# Tuning a nanobody against a Carboxydothermus carrier-like protein

The starting design is a 126-residue nanobody modelled against a putative Se/S carrier protein-like domain-containing protein from Carboxydothermus, possibly just one domain of it.

Target sequence: MRELVFLTFPSIHHLLQLEDILKEKSFKFQMIPLPREIRSDCGTCLLIEKEATENILTLAQKQGIPVEGVYPVTDEKKIRFYQKLFSLM

Starting nanobody: QVQLVESGGGLVQAGDSLRLSCAASGRKTLRIPSGWFRQALGKEREFVAVIIYFNGNTYYTDSVKGRFTISRDNAKNTVYLQMNSLKPEDTAVYYCARSEYYDKYRYSEPEEYQYWGQGTQVTVSS

Backbone model:
């Protein structure tokens, strides 16, 4: 079972910039509504694989794309829900 | 199971320097914030310094700014705290900590850290 992470951004513009890079490099991700428990100025976040997180953060840094927060998906009641969303792609 | 092990503490005189090390071993974890906290006798654990791996940003509590420097060696999976111009009020048990979370508003809160070392004593005499 894959472990997942939410990435949050200061704005949708920054999220979309990173999304474009992830598409080019064939990283798996999902754009999802910001979970209720997370506070951010942007109401959308990226759902990514935990194993890919450090590589993705390095790409964002190299491209000057700010990441606001990094949150592992750990809520036992919601893990299966987010794993199902992630697998839809 | 992640183990964090501090080293480099000891007894020194005011004005001396020490370098603390925090080596991590065990299960591979995200290395988002890595930091140092300290606890003086009879006081609560307080934030000292943090480094954010993915952007390299560092933050310090006011009382140590300009004297302490946090750094890292990714090849050794080790975080350092260089403590210069030590004062008696720096006397404490120093703990390293690591989190898989990053929240830019709460990185100084001990509750945001999942992994802790056992601590190393730093004693600064007059």
């Amino acid at each position: 079972m894959r472990e997942l992470v939410f990435l949050t951004f200061p704005s949708i513009h920054h999220l979309l910039q990173l999304e474009d890079i992830l598409k080019e490099k064939s990283f798996k991700f999902q754009m999802i509504p910001l979970p209720r428990e997370i506070r951010s100025d942007c109401g959308t976040c990226l759902l990514i694989e935990k194993e890919a997180t450090e590589n993705i953060l390095t790409l964002a840094q190299k491209q000057g794309i700010p990441v606001e927060g990094v949150y592992p998906v750990t809520d036992e009641k919601k893990i299966r829900f987010y794993q199902k969303l992630f697998s839809l792609m | 199971q992640v183990q964090l092990v501090e080293s480099g503490g000891g007894l020194v005189q005011a004005g001396d320097s020490l370098r603390l090390s925090c080596a991590a071993s065990g299960r591979k974890t995200l290395r988002i914030p890595s930091g140092w906290f300290r606890q003086a006798l009879g006081k609560e654990r307080e934030f000292v310094a943090v480094i954010i791996y993915f952007n390299g940003n560092t933050y310090y509590t006011d009382s140590v700014k300009g004297r302490f420097t946090i750094s890292r060696d990714n090849a050794k999976n080790t975080v350092y705290l260089q403590m210069n111009s030590l004062k008696p009020e720096d006397t404490a048990v120093y703990y390293c900590a690591r989190s898989e979370y990053y929240d830019k508003y709460r990185y100084s809160e001990p509750e945001e850290y999942q992994y802790w070392g056992q601590g190393t004593q730093v004693t600064v005499s007059s």

Residues are numbered sequentially along each chain, not by an antibody scheme. All structures and binding effects here come from computation, not measurement.

The nanobody sits across a helix and a strand of the target. On the helix, L30 of CDR1 rests against target K50 and T53, while R31 makes a salt bridge and a backbone hydrogen bond with target E54. CDR2 places F54 against target L57. Target K50 pairs with E100 of CDR3 but also has the like charge of CDR1's R27 nearby.

Along the strand, CDR1's I32 meets target V70, and CDR3 does the rest. Y101 lies against target Y71 and P72, and Y102 covers target E68 and V70, with a backbone-to-backbone hydrogen bond to V70. D103 hydrogen-bonds to target Y71, and K104 forms a salt bridge with target E68.

Each mutant is made from, and compared with, the best design so far, called the parent.

## CDR3 and the target strand

Y101T+Y102A leaves the nanobody a much weaker predicted binder. The two tyrosines cover the target strand from E68 to P72, and with small side chains in their place the model finds no reliable binding pose. Lost surface contact is a plausible cause, though this mutant cannot divide the blame between the positions.

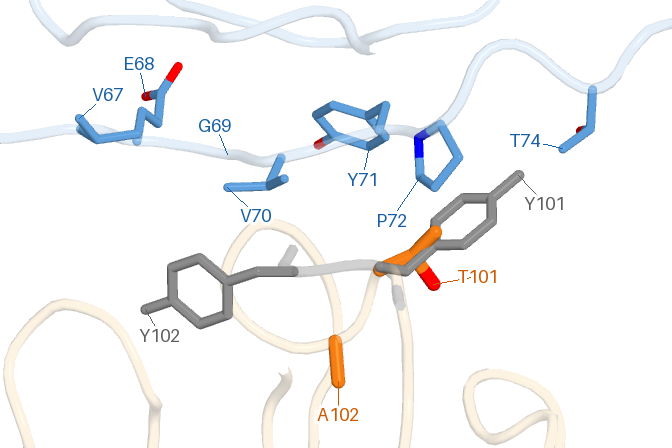
Y101T+Y102A overlaid on the parent's pose near target E68, V70, Y71 and P72, with old side chains in gray, new ones in orange and target residues in blue. Dashes in these pictures mark polar contacts in a single prediction; the text goes by what most predictions agree on, which may be fewer bonds.

Next comes E111S, and the verdict is improved predicted binding. Neither glutamate nor serine at this CDR3 position keeps up any contact with the target, so the interface does not explain the gain. Removing a negative charge might help indirectly. E111S is carried forward in the new parent.

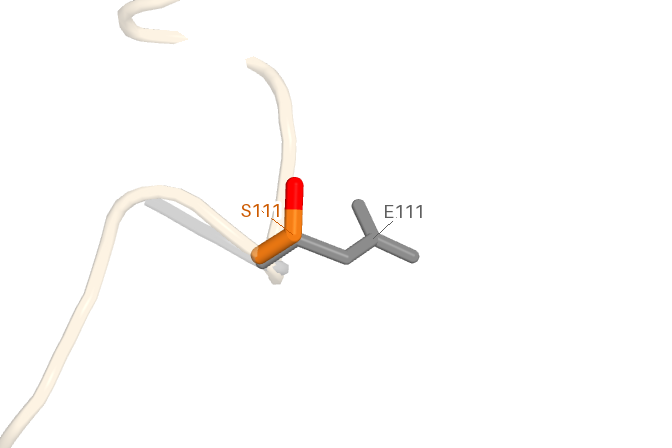
E111S, with no target residue close enough to be drawn.

## The aromatic residues of CDR2 and CDR3

The short version for F54I: much worse predicted binding. In the parent, this CDR2 phenylalanine sits on a hydrophobic patch of target L57, V67 and V70. With isoleucine, the complex cannot be placed with confidence. Both side chains are nonpolar, so the patch seems to need the particular size and shape of phenylalanine.

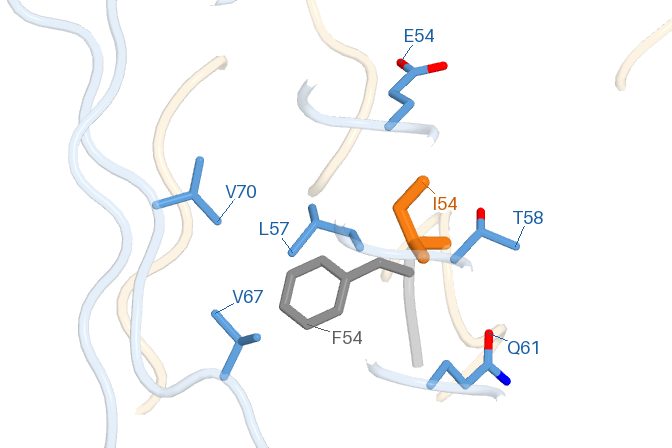
F54I beside target L57, V67 and V70.

Y102I makes for a far weaker binder in the prediction. The tyrosine's contacts with target E68 and V70, and its backbone hydrogen bond to V70, give way to an uncertain pose. A branched aliphatic side chain appears to be a poor stand-in for the flat ring.

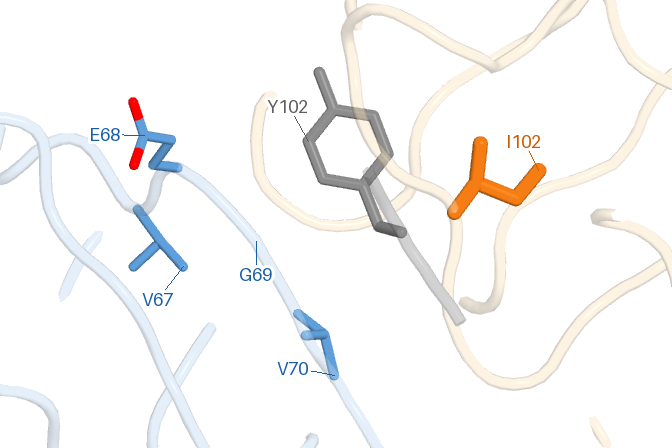
Y102I overlaid on the parent's pose, near target E68, G69 and V70.

For Y101D, the computed verdict is a severely impaired binder. The parent's Y101 lies against target Y71 and P72 and hydrogen-bonds to target T74, whereas the mutant has no dependable pose. Aspartate is short and negatively charged, and either property could make it a poor partner for those two rings.

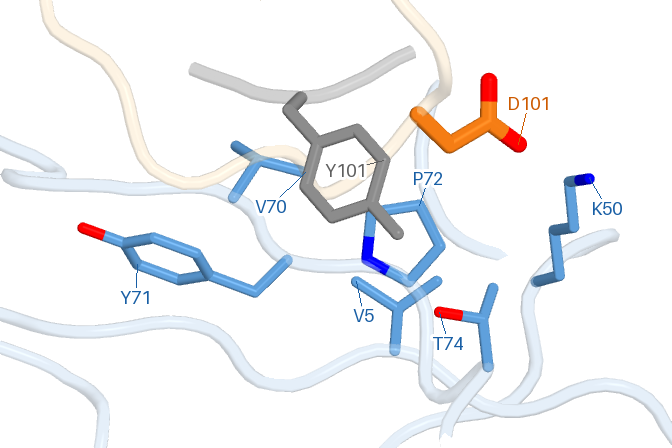
Y101D overlaid on the parent's pose, near target Y71, P72 and T74.

## CDR1 and CDR2 around the target helix

In short, T29F+F54Y is expected to bind much worse. The nanobody's T29 only grazes target E54, while its F54 covers target L57, V67 and V70. With both changed, the model cannot settle on a binding mode. A hydroxyl may be unwelcome on that nonpolar patch, but the bulky new F29 could also be responsible.

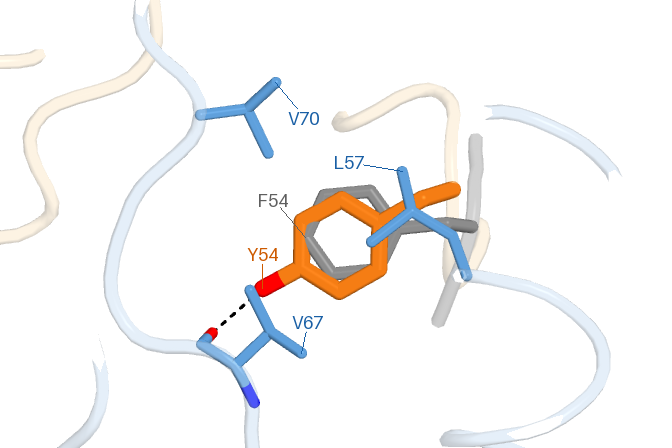
F54Y, from the T29F+F54Y mutant, beside target L57, V67 and V70.

N55H leaves a binder that is predicted to be weaker. Asparagine and histidine both just brush target Q61 from the edge of CDR2, so the contacts offer no clear reason for the drop.

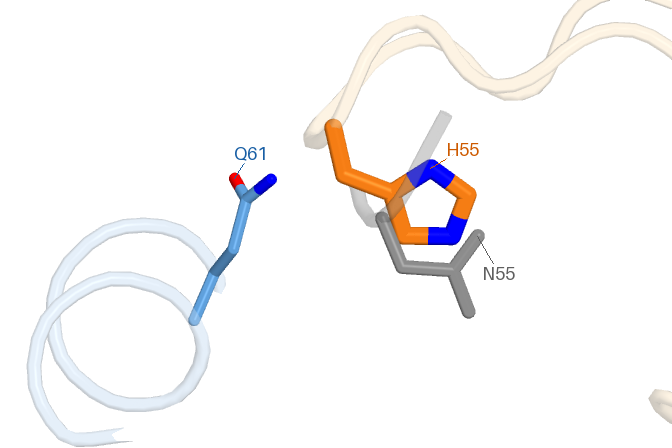
N55H beside target Q61.

The verdict on L30R+Y105V is a large loss of predicted binding. In the parent, L30 leans on target K50 and T53, and CDR3's Y105 on target R39 in a loop. The mutant yields no trustworthy pose. Arginine brings positive charge close to K50, and valine has less reach toward R39, so either mutation could do harm.

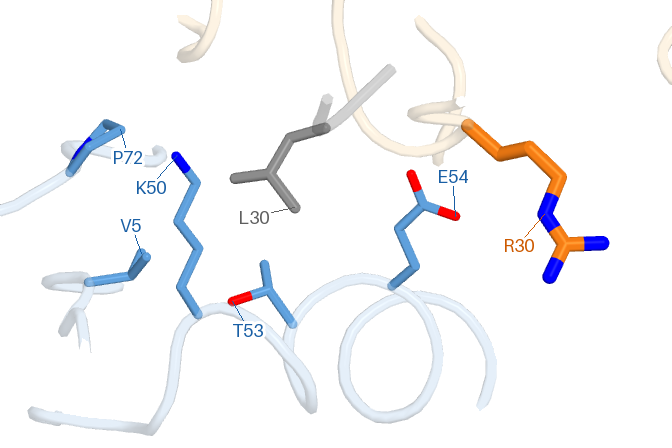
L30R, from the L30R+Y105V mutant, overlaid on the parent's pose near target K50, T53 and E54.

## Contacts along the strand

The short version for Y101R: much better predicted binding. Arginine keeps the tyrosine's contacts with target Y71 and P72 but gives up the hydrogen bond to target T74. Elsewhere, the nanobody's K104 gains a salt bridge with target D41, and its Y102 side chain loses contact with target V70.

Arginine's long chain and flat, positively charged tip can lie against an aromatic ring. Set beside the aspartate result, this suggests that position 101 rewards reach and perhaps positive charge, although the new K104 salt bridge may contribute too. Y101R joins E111S in the parent.

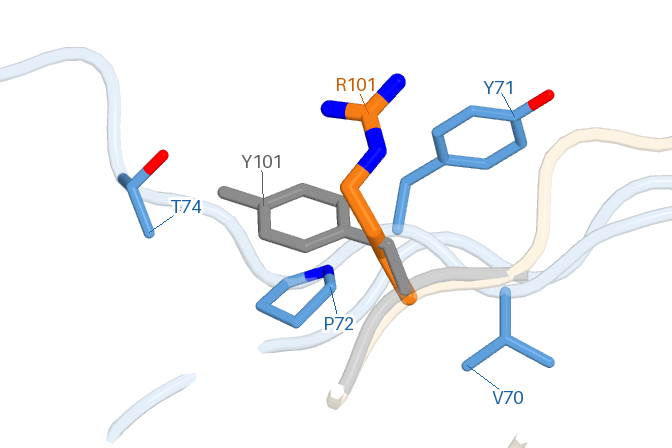
Y101R beside target V70, Y71, P72 and T74.

I32M+Y102K leaves the nanobody a far weaker predicted binder. Both original residues engage the strand, I32 against target V70 and Y102 against target E68, with its backbone bonded to V70. No convincing pose emerges with the two flexible replacements. Lysine might seem a natural partner for E68, but any such attraction does not rescue this pair.

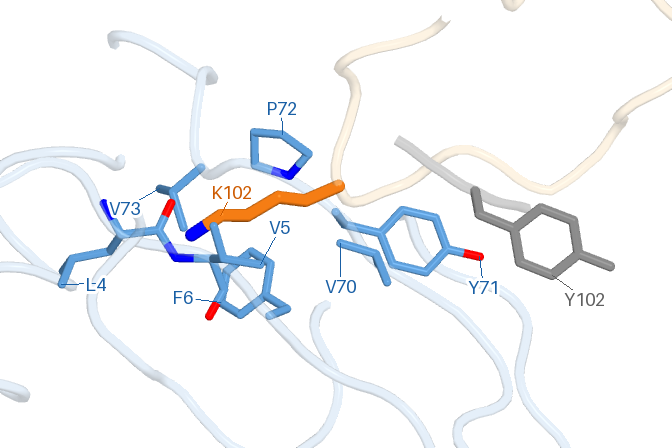
Y102K, from the I32M+Y102K mutant, overlaid on the parent's pose near target V70, Y71 and P72.

For I32Y+K104N, the verdict is heavily impaired predicted binding, and the pose becomes uncertain. Asparagine cannot make K104's salt bridges with target D41 and E68, and tyrosine may be too large for I32's place against target V70. The two effects cannot be separated here.

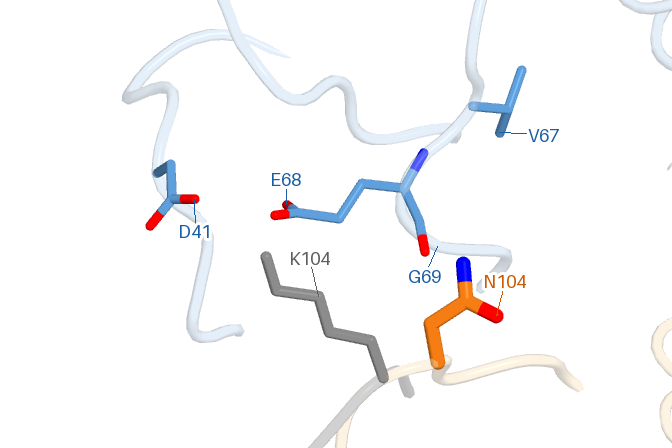
K104N, from the I32Y+K104N mutant, overlaid on the parent's pose near target D41 and E68.

## The rim of the interface

In brief, P33A+S108Y is predicted to bind better. Neither position, one in CDR1 and one in CDR3, holds a lasting contact with the target before or after. A change in loop shape or flexibility is possible, but the contacts do not account for the gain, and neither mutation can be credited alone. Both are carried forward alongside E111S and Y101R.

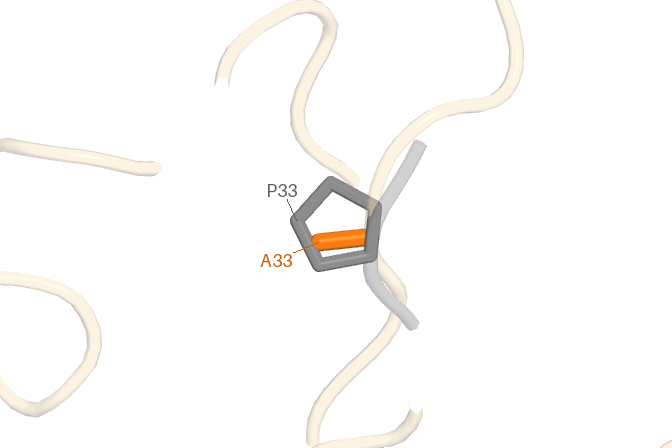
P33A, from the P33A+S108Y mutant, with no target residue close enough to be drawn.

E100W gives a weaker predicted binder. The glutamate's salt bridge with target K50 disappears, and tryptophan rests against target P72 and T74 instead. The added surface contact apparently does not make up for the lost charge pair.

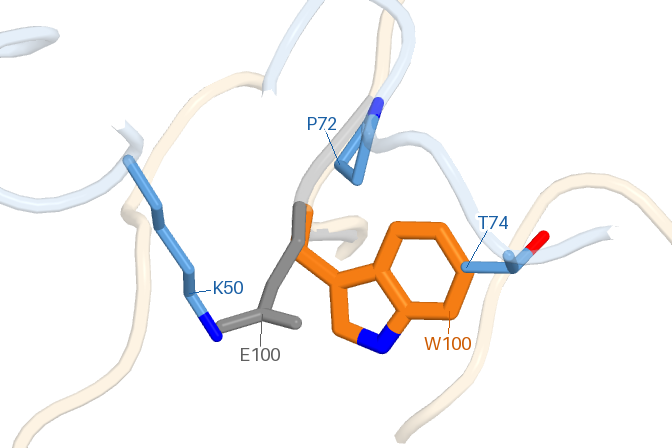
E100W among target K50, P72 and T74.

L30I+N55D earns a verdict of roughly equivalent predicted binding, so the parent stays. Isoleucine meets target K50, T53 and E54 just as the parent's leucine does, as befits a nonpolar residue of the same size. At position 55, aspartate loses the asparagine's faint contact with target Q61.

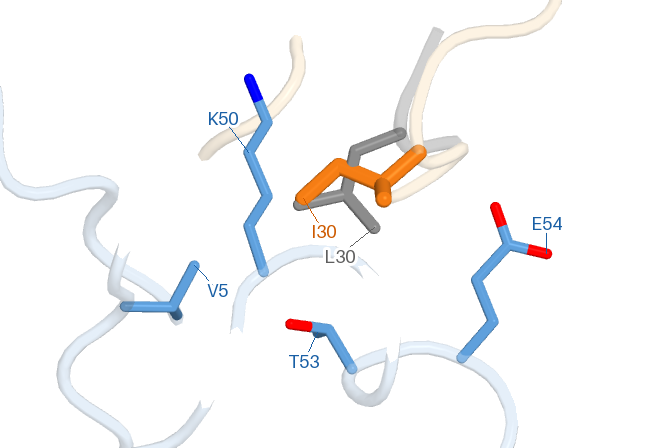
L30I, from the L30I+N55D mutant, beside target K50, T53 and E54.

## CDR3's strand and loop contacts, and the edge of CDR1

The short version for Y102G: worse predicted binding. The backbone hydrogen bond to target V70 survives, but the side-chain contact with target E68 goes. The nanobody's D103 also loses its hydrogen bond to target Y71, while its R31 gains a salt bridge with target E54. The tyrosine evidently offers more than a well-placed backbone.

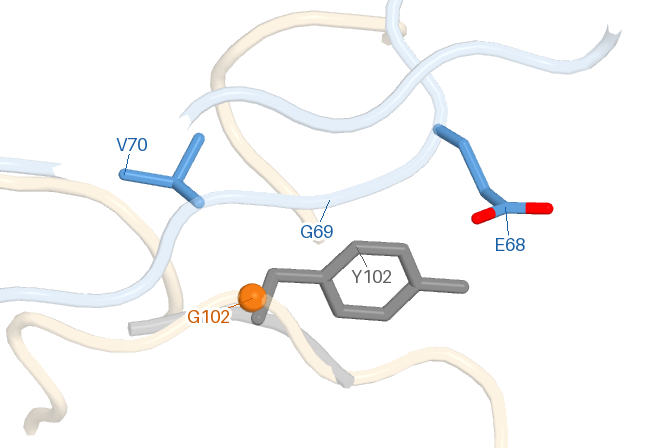
Y102G beside target E68, G69 and V70.

Y105R leaves the nanobody an about equally good binder in the prediction. Arginine lies against target R39 as tyrosine does and adds a hydrogen bond to that residue's backbone. The closeness of two positive charges may offset the new bond. The parent keeps Y105.

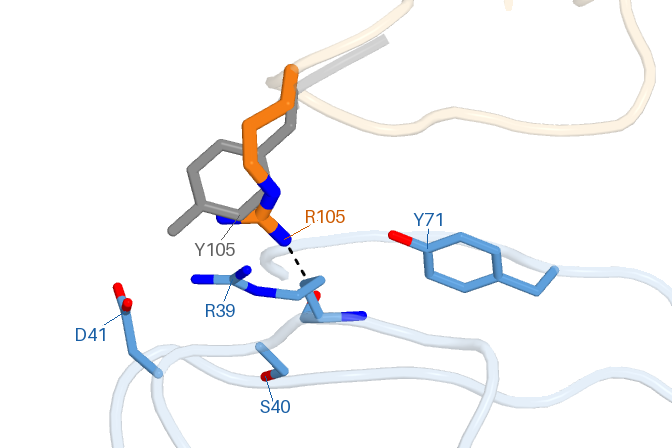
Y105R near target R39, S40 and D41.

For T29Q, the computed verdict is an essentially equivalent binder. Threonine and glutamine both only skim target E54, so exchanging these polar side chains changes little at the interface. The parent keeps T29.

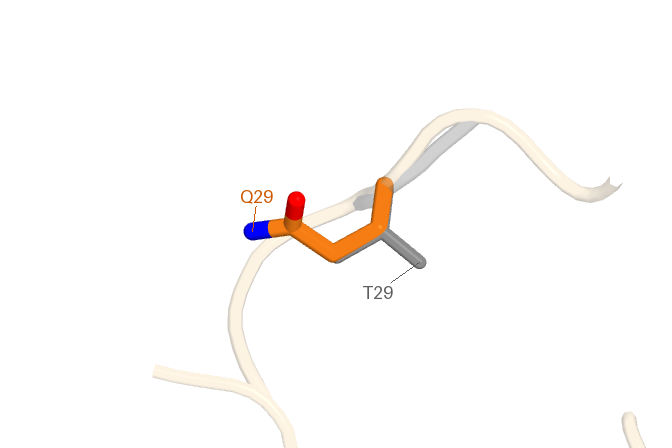
T29Q, with no target residue close enough to be drawn.

In short, Y102S is expected to bind much worse. Like glycine, serine keeps the backbone hydrogen bond to target V70 and loses the contact with target E68. That again points to the value of the ring, although the contacts do not explain why serine costs more than glycine.

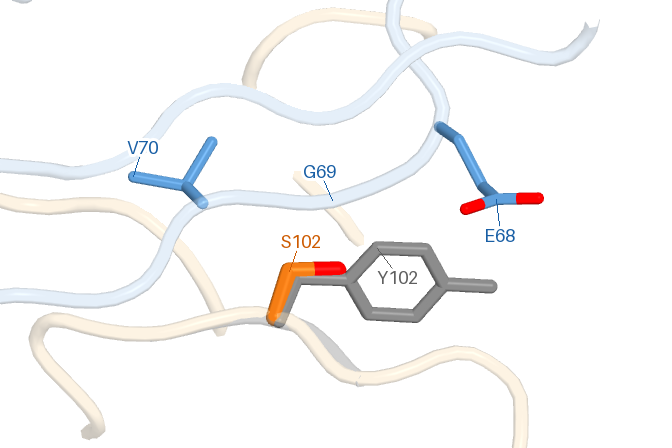
Y102S beside target E68, G69 and V70.

D103I leaves a far weaker predicted binder. Isoleucine still touches target Y71 but cannot hydrogen-bond to it as aspartate does. Other nanobody residues lose contacts too: F54 with target V70, R101 with target Y71 and K104 with target E68. Only Y102 gains, reaching target V70. The aspartate's hydrogen bond may therefore help hold the surrounding interface in position.

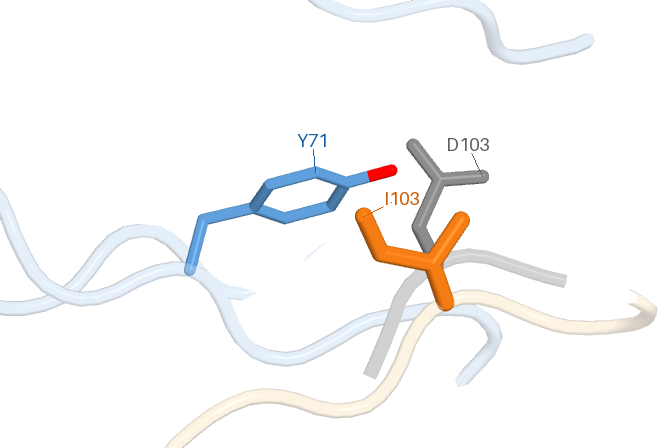
D103I beside target Y71.

## What this target wants from a binder

The best design carries P33A+Y101R+S108Y+E111S. It has a confidently modelled interface and is predicted to bind far better than the starting nanobody.

Best design: QVQLVESGGGLVQAGDSLRLSCAASGRKTLRIASGWFRQALGKEREFVAVIIYFNGNTYYTDSVKGRFTISRDNAKNTVYLQMNSLKPEDTAVYYCARSERYDKYRYYEPSEYQYWGQGTQVTVSS

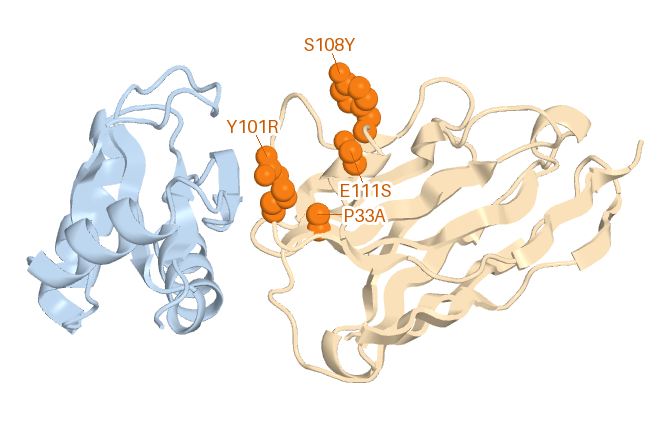
The whole final complex, with the target in pale blue, the nanobody in pale orange and the side chains that differ from the start as orange spheres.

The predictions favor a binder that follows the target strand from E68 to P72 with a mixture of flat and charged side chains. At binder position 101, arginine against target Y71 does much better than tyrosine, and aspartate much worse. Position 102 favors tyrosine, with its side chain against target E68 and its backbone bonded to V70; every mutant that replaces it fares worse. Position 103 favors a hydrogen-bond partner for Y71, such as aspartate. K104 pairs with target E68 and I32 rests on target V70, and both look worth keeping, though each is changed only in double mutants.

Toward the helix, the models prefer phenylalanine at binder position 54 on the patch of target L57, V67 and V70, and a negative charge at position 100 facing target K50. Binder R31 keeps its backbone hydrogen bond with target E54, and position 30 appears to accept leucine or isoleucine.

There is some freedom at the rim, where T29Q and Y105R are about neutral, though N55H shows that even a marginal position can carry a predicted cost. E111S and the P33A+S108Y pair bring predicted gains without steady target contact, so such sites are worth exploring. The changes the predictions most discourage are shortening the side chains that cover the strand, replacing the binder's F54 or Y102, and trading a hydrogen bond or salt bridge for hydrophobic bulk.